Reading a nanobody interface on a Pantoea tail fiber assembly protein

The starting design is a 121-residue nanobody that meets its target, a tail fiber assembly protein from Pantoea, with all three CDRs and part of its framework. Every structure and outcome here comes from a model's prediction, and none from an experiment.

Target: MAEHYAVIDSNGKIQNIVLWDGKSNWLPQEGLKVIACNKDECMIGGTYINGTFLLPDFEPYTSEELLEQKVCKKNKLLDDAATRIAILQDAVSLEMATEDERASLIELQRYRVLLNRIDVSSTVDISWPVMPAS

Starting binder: QVQLQESGGGLVQPGGSLRLSCAASGRILVILAMSWFRQAPGKEREFVAVAIPRGNKTFYADSVQGRFTVSRDDAKNTVYLQMNSLKPEDTAVYYCAIQYITDSDTPRLYWGQGTQVTVSA

Structure prediction before any mutation:
Amino acid sequence: MAEHYAVIDSNGKIQNIVLWDGKSNWLPQEGLKVIACNKDECMIGGTYINGTFLLPDFEPYTSEELLEQKVCKKNKLLDDAATRIAILQDAVSLEMATEDERASLIELQRYRVLLNRIDVSSTVDISWPVMPAS
Amino acid sequence: QVQLQESGGGLVQPGGSLRLSCAASGRILVILAMSWFRQAPGKEREFVAVAIPRGNKTFYADSVQGRFTVSRDDAKNTVYLQMNSLKPEDTAVYYCAIQYITDSDTPRLYWGQGTQVTVSA
Repeated sequence: MAEHYAVIDSNGKIQNIVLWDGKSNWLPQEGLKVIACNKDECMIGGTYINGTFLLPDFEPYTSEELLEQKVCKKNKLLDDAATRIAILQDAVSLEMATEDERASLIELQRYRVLLNRIDVSSTVDISWPVMPAS
Repeated sequence: QVQLQESGGGLVQPGGSLRLSCAASGRILVILAMSWFRQAPGKEREFVAVAIPRGNKTFYADSVQGRFTVSRDDAKNTVYLQMNSLKPEDTAVYYCAIQYITDSDTPRLYWGQGTQVTVSA
């Protein structure tokens, strides 16, 4: 039974998709490899990386652009926390805070301290703290 | 660690419209592509449409061009498929697929569970 195979280069870029039974005396062009795929999971121009087929990425992210995304993510989370903290702090300062609001303030302050300590310039898997609910 | 919430399928008469949605949540640094695929009974899964956030690009299969529109709500990490002028041949299970980069710079592809769309007289 013939199966779909992605013909990939050394960078994992899919150059072609062929129907092949896996047995016939057919070899890809030198420097290319074949990986079995479902028809829908691989496309010419896509990429096979770490056991996963990706659709074509017409403008791939550079390392610098991924760092920018991490900086943006950290800044958004800090801004979101600051907004919620400011509202809760006003409630505490005006002696209007409920017990739930006081507890939320402490959780958000802890969250913000942990978040601020993250060094996004690392290439290691970032463990983002979870923003406290409500 | 990614979850997809799909909705919007159902039964509709030929010529009708449906809007599918697929909301992604979890550990996503960057969404690379938000795609729709479909699989009719006894057929292979086929590409329908893709929205690519970078550059705000969209692409469609020839069979749906002009009838279907893909769009995004970036604040909600949600992709939509507006399906107009539906035909019986559009009957299929529709799958959302999300290509993304994790916080460890790792590209991933995640498939939704699928949403049934039935177009019948």

Numbering is sequential along each chain, with no antibody scheme. CDR2 lies along the target's F58 to Y61 loop, while CDR1 reaches target Y61, Q69, K70 and D125. CDR3 spans target L54, L55, L66, K70, K73 and W128, and the framework covers target D40, M43 and L55. Each step starts from the best design so far and is compared with it. Residues belong to the binder unless marked as the target's.

Step 1 combines I52Y and L109K. I52 in CDR2 rests on target F58, and L109 in CDR3 only grazes target T52, F53 and L54. This variant is predicted to gain affinity, and both replacements are carried forward. Y52 contacts target P56 and F58 and hydrogen-bonds to the P56 backbone, while K109 lies against target T52 and L54 and bonds to the F53 backbone. Framework E44 also picks up the target K39 backbone, although D103 loses its salt bridge to target K73. Both new side chains pair a nonpolar body with a polar tip, so either could explain the gain.

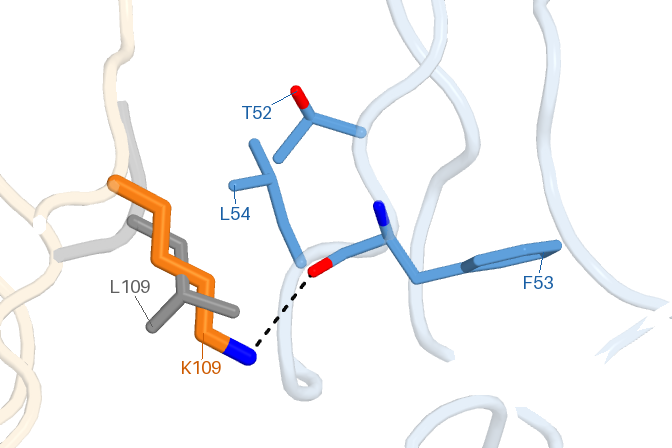
L109K beside target T52, F53 and L54, with the old side chain gray, the new one orange and target residues blue. Throughout, dashed lines are the polar contacts of just the one model drawn; the text follows the consensus of the predictions, so the two can differ.

Step 2 tries V30I and Y52F. V30 in CDR1 touches target Y61 and Q69, and Y52 sits on target P56 and F58. Should these be adopted, the target is expected to be held more weakly, so the design stays as it is. I30 keeps the same partners. F52 contacts target L55 and F58 but has no hydroxyl to offer the P56 backbone, a plausible cause of the loss.

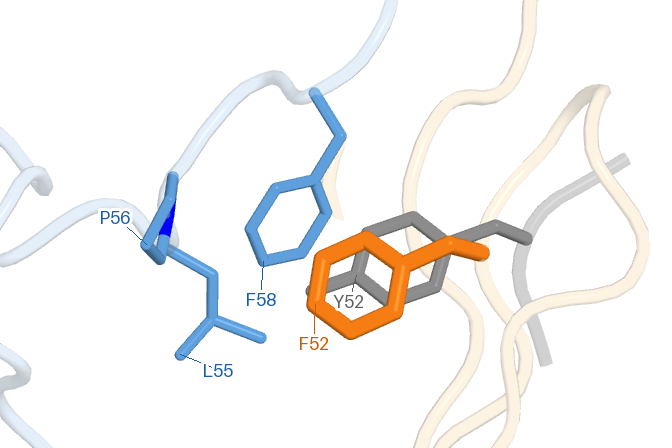
Y52F beside target L55, P56 and F58.

Step 3 pairs S35F with R108E. S35 only brushes target L55, and R108 only brushes target L54. With these in place, predicted binding is far worse, and both are dropped. The model cannot place the binder reliably, so contacts offer no explanation. Position 35 usually has limited room in this fold, and a ring may crowd it.

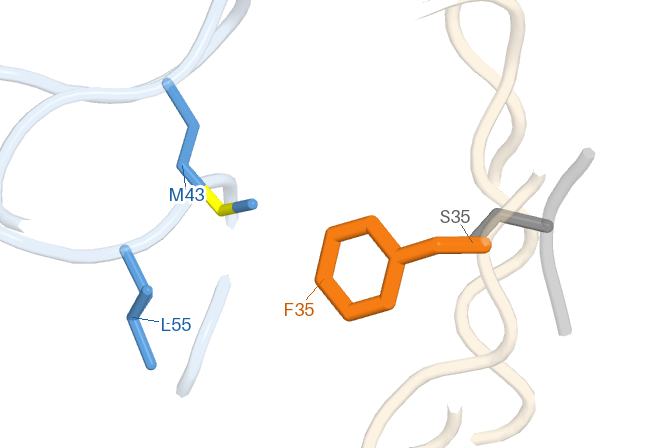
S35F near target M43 and L55.

Step 4 makes Y52R and D105V. Y52 holds target P56 and F58, while D105 touches target L66 and forms a salt bridge with target K70. The model suggests this binder may well bind far less avidly, and it is set aside. No dependable arrangement emerges, though giving up an aromatic contact and a charge pair together could be costly.

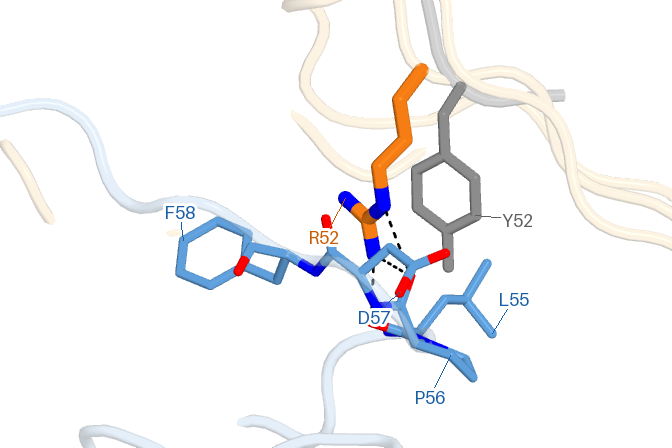
Y52R near target L55, P56, D57 and F58.

Step 5 combines V30I, at target Y61 and Q69, with Y52N, at target P56 and F58. The variant loses a great deal of predicted affinity and is not kept. I30 again keeps its partners, but N52 touches only target F58, and framework links to target K39, D40 and E41 disappear. This differs from step 2 only at position 52, so phenylalanine does better here than asparagine, probably because a ring covers more of the loop.

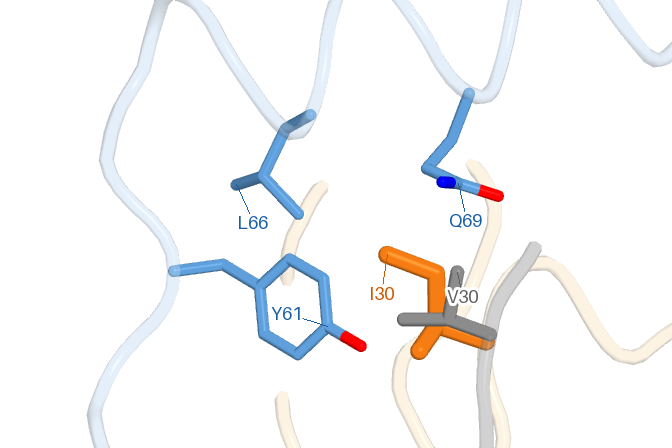
V30I beside target Y61, L66 and Q69.

Step 6 tries S35F with I101V. S35 is at the edge of target L55, and I101 leans on target L66. Should the pair be adopted, the modelled hold becomes much weaker, so it is left out. F35 now contacts target L55 and V101 still reaches L66, but the framework loses its bonds to target K39 and E41. Both variants containing F35 fare badly, which casts suspicion on the ring without isolating it.

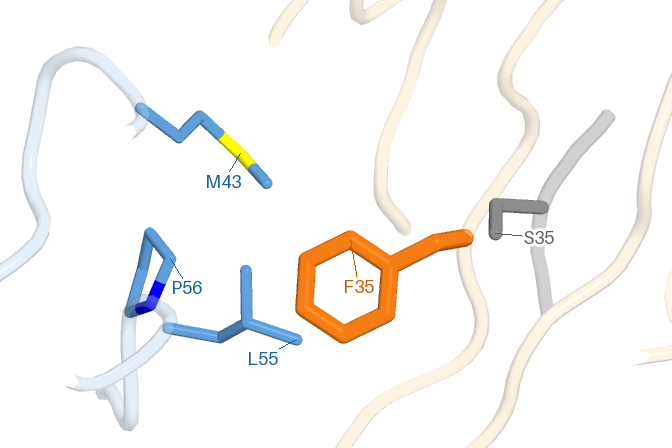
S35F near target M43, L55 and P56.

Step 7 makes D103V and D105L. D103 touches target D125 and I126 and hydrogen-bonds to W128 and, through its backbone, K70. D105 meets target L66 and K70. With both in place, the target is predicted to be engaged less well, and the aspartates stay. V103 keeps the backbone bond and touches target W128, and L105 lies against target L66 and K70, but I101 loses target L66. Nonpolar contact apparently does not repay the lost hydrogen bond and salt bridge.

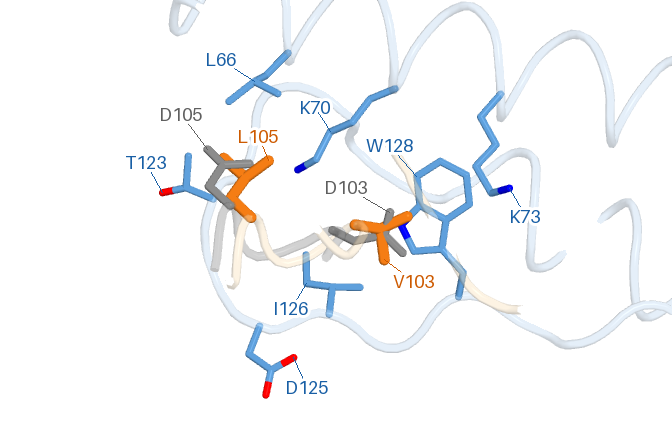
D103V and D105L among target L66, K70, K73, T123, D125, I126 and W128.

Step 8 pairs R54H with F59V. R54 lies along target E59 and Y61 and forms a salt bridge with target E65, while F59 touches target F58. By the prediction, this binder may well bind much less avidly, and it is discarded. Its placement is too uncertain to read, but a short, mostly neutral histidine would be a poor substitute for arginine's reach and charge.

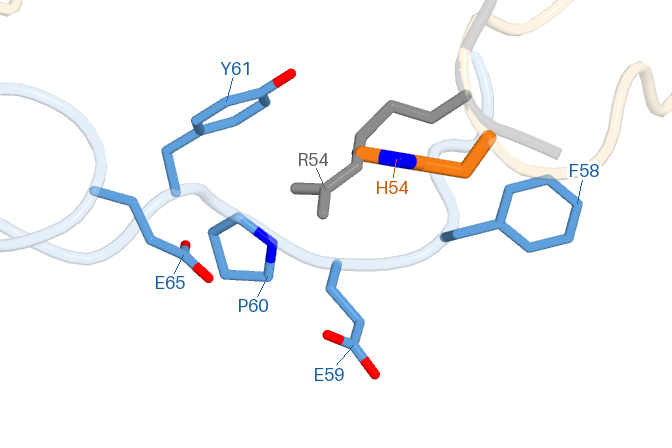
R54H near target F58, E59, P60, Y61 and E65.

Step 9 makes F59M and K109L, restoring the original leucine. F59 rests on target F58, and K109 meets target T52, F53 and L54. This variant gains predicted affinity and becomes the best design so far. M59 keeps target F58, while L109 hardly reaches the target. K57 now also touches target F58, F37 reaches target M43, and E46 pairs with target K39, although R45 loses target E41. Flexible methionine may let its neighbors settle better, but the two replacements are not separated. The lysine's contacts are evidently dispensable.

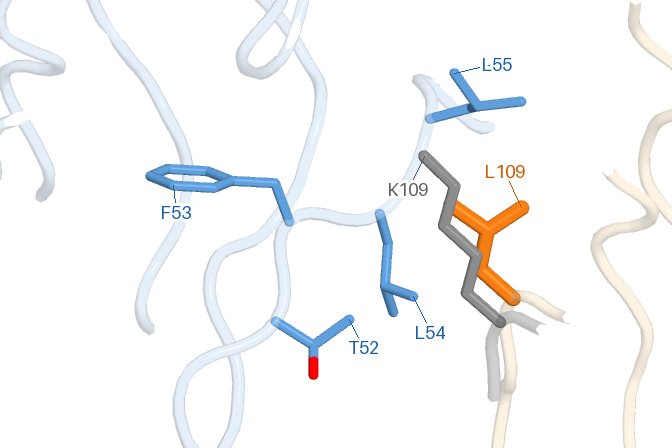
K109L beside target T52, F53, L54 and L55.

Step 10 tries V30I and Y52I, where the current residues meet target Y61 and Q69, and target P56 and F58, respectively. Should these be adopted, the target is predicted to be held far more weakly, so neither is kept. I30 has the same partners as before, whereas I52 retains only target F58, and framework bonds to target K39 and D40 vanish. Losing the tyrosine looks the likelier cause, although V30I is never tested alone.

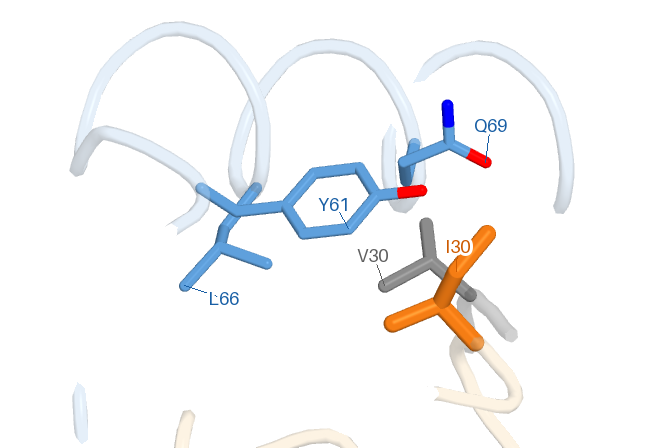
V30I with target Y61, L66 and Q69.

Step 11 combines K57M and P107Y. K57 touches target F58, and P107 touches target L54. With these in place, computed binding is much worse, and both are dropped. M57 moves to target D57, and Y107 reaches target I49, T52, L54, F58 and Y61. However, the binder shifts and its framework loses contacts with target K39 and M43. The large ring may win its new contacts by displacing the rest of the interface.

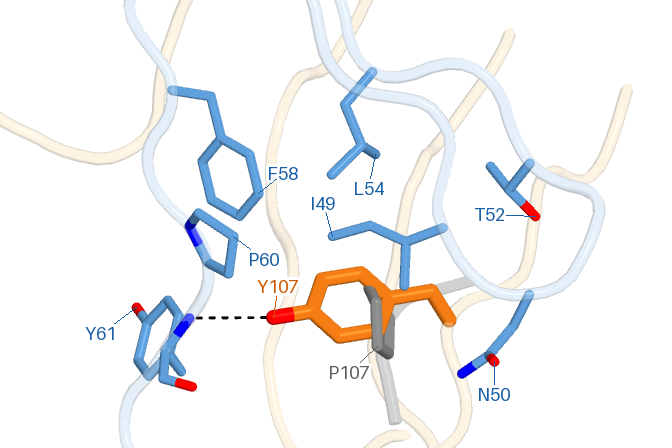
P107Y among target I49, N50, T52, L54, F58, P60 and Y61.

Step 12 makes L32Q and A33F in CDR1. L32 rests on target Y61, and A33 skims target L55. The resulting binder may well bind far less avidly, the model says, and is passed over. Q32 hydrogen-bonds to target D57, F33 finds no stable partner, and the binder slides, again losing framework contacts with target K39 and M43. Uncovering target Y61 while adding unused bulk seems a poor trade.

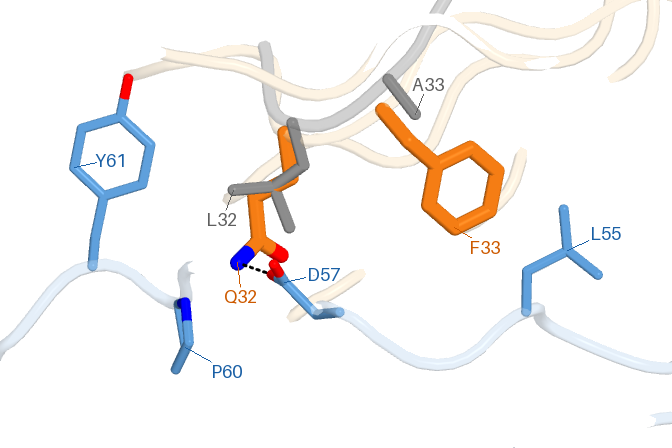
L32Q and A33F near target L55, D57, P60 and Y61.

Step 13 pairs R54K with Q99L. R54 meets target E59, Y61 and E65, and Q99 lies against target L54 and L55, hydrogen-bonding to the L55 backbone. The variant is predicted to lose much of its affinity and is not carried forward. K54 preserves the arginine's partners, salt bridge included. L99 turns to target I49, L54 and F58, and the binder shifts. The lost backbone bond is the more obvious suspect, since it may fix the position of CDR3.

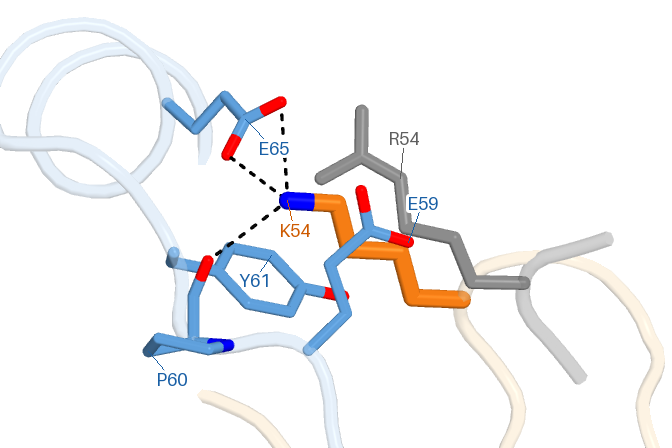
R54K beside target E59, P60, Y61 and E65.

Step 14 tries R54P and G55N. R54 pairs with target E65 and touches E59 and Y61, while G55 is barely within reach of target E59. Should these be adopted, a far weaker hold is expected, so CDR2 stays unchanged. The binder docks differently, with P54 against target E68 and N55 just brushing target E65. Proline removes the charge, and both replacements could reshape the turn.

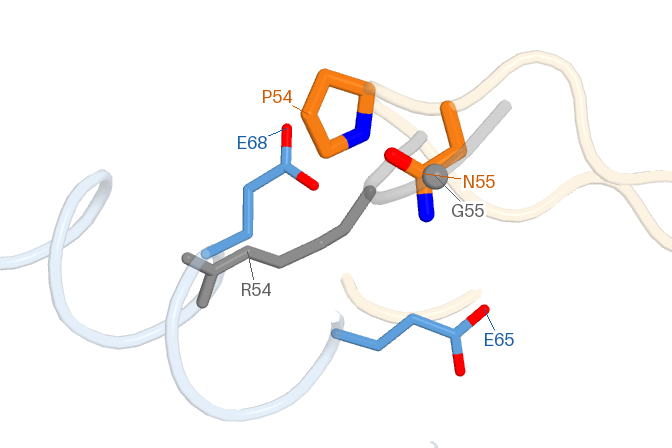
R54P and G55N near target E65 and E68, with the two binders overlaid.

Step 15 makes Y52R and D103H. Y52 holds target P56 and F58, and D103 bonds to target K70, K73 and W128 while touching I126. With these in place, the target is engaged far less well in the model, and the pair is dropped. The binder takes another orientation, in which R52 reaches target E59, Y61 and E65, and H103 has only a backbone bond to target K73. The new arginine may be drawn toward the acidic patch that R54 otherwise serves.

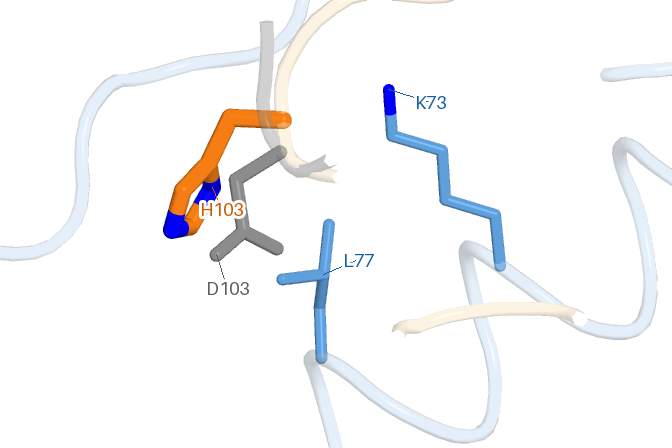
D103H near target K73 and L77, with the two binders overlaid.

Step 16 combines Y100F and I101L. Y100 has no lasting target contact, and I101 leans on target L66. Even with such conservative changes, the binder may well bind far less avidly by prediction, and they are not kept. F100 still has no partner, L101 only grazes target L66, Y52 loses its nonpolar contact with target P56, and E46 loses target K39. Isoleucine's branching may matter, but the contacts do not fully explain so large a drop.

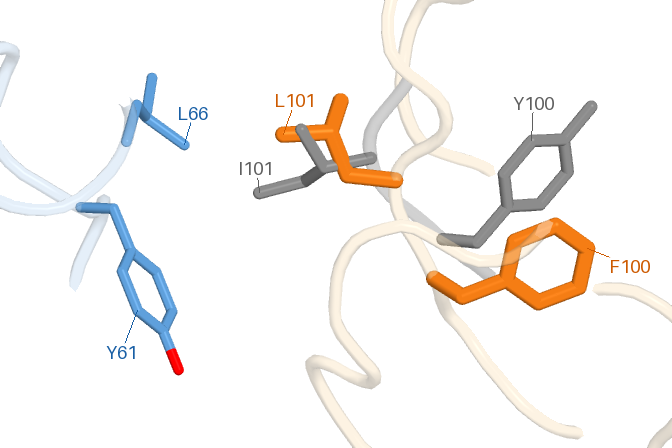
I101L and Y100F near target Y61 and L66.

Step 17 tries L32Y and I101P, replacing the residues on target Y61 and L66, respectively. The variant's predicted affinity falls sharply, and it is set aside. No trustworthy complex results. Proline could distort CDR3, and tyrosine could be too large beside target Y61.

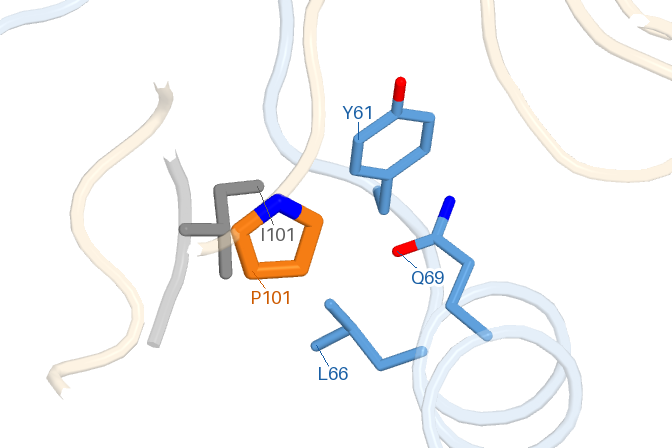
I101P near target Y61, L66 and Q69.

Step 18 makes V30F and D105Y. V30 touches target Y61 and Q69, and D105 meets target L66 and K70. Should these be adopted, the target is expected to be held far more weakly, so both are left out. The model settles on no clear placement, though crowding against the target helix and loss of the K70 salt bridge are plausible causes.

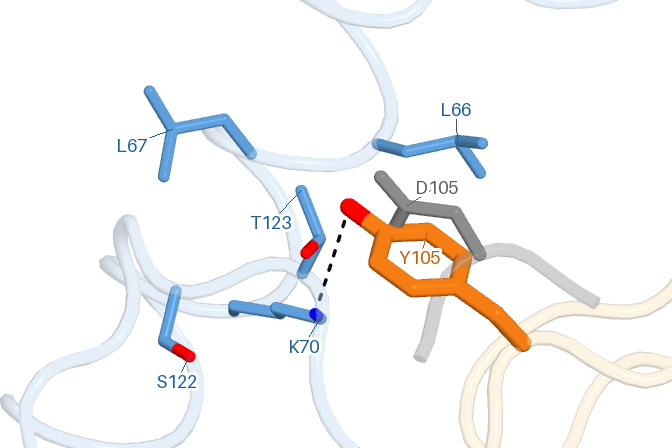
D105Y near target L66, L67, K70, S122 and T123.

The best design overall is the one from step 9. It differs from the start only by I52Y and F59M, has a confidently modelled interface, and is predicted to bind far better.

Final binder: QVQLQESGGGLVQPGGSLRLSCAASGRILVILAMSWFRQAPGKEREFVAVAYPRGNKTMYADSVQGRFTVSRDDAKNTVYLQMNSLKPEDTAVYYCAIQYITDSDTPRLYWGQGTQVTVSA

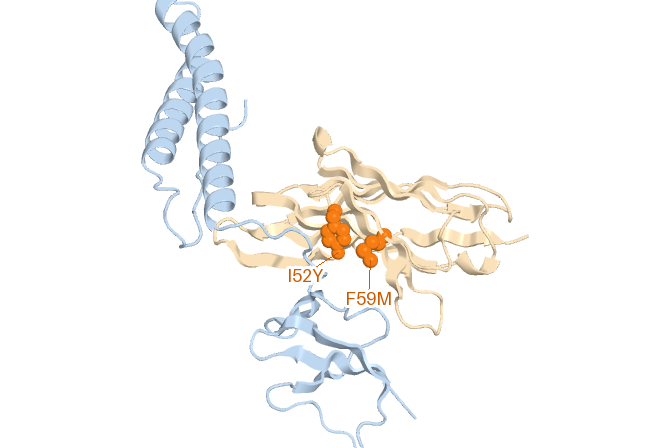
The final complex, with the target pale blue, the binder pale orange and the side chains that differ from the start as orange spheres.

Since replacements always come in pairs, preferences at single positions are inferences. On the target's P56 to E65 stretch, the predictions favor tyrosine at 52, offering both a ring and a backbone hydrogen bond, with methionine at 59 against target F58 and a long, positive side chain at 54 for target E65. They favor modest aliphatic residues, V30, L32 and I101, against target Y61, Q69 and L66. In CDR3 they favor glutamine at 99 for the target L55 backbone, and aspartates at 103 and 105 for target K73, W128 and K70. R27 pairs with target D125, but is never varied.

The predictions disfavor pairs that add large rings at 30, 32, 33, 35, 105 or 107, put proline at 54 or 101, or strip away these polar bonds. They also tend to favor keeping the framework seated on target K39, D40 and M43, since many weaker variants lose that hold even while making new contacts elsewhere.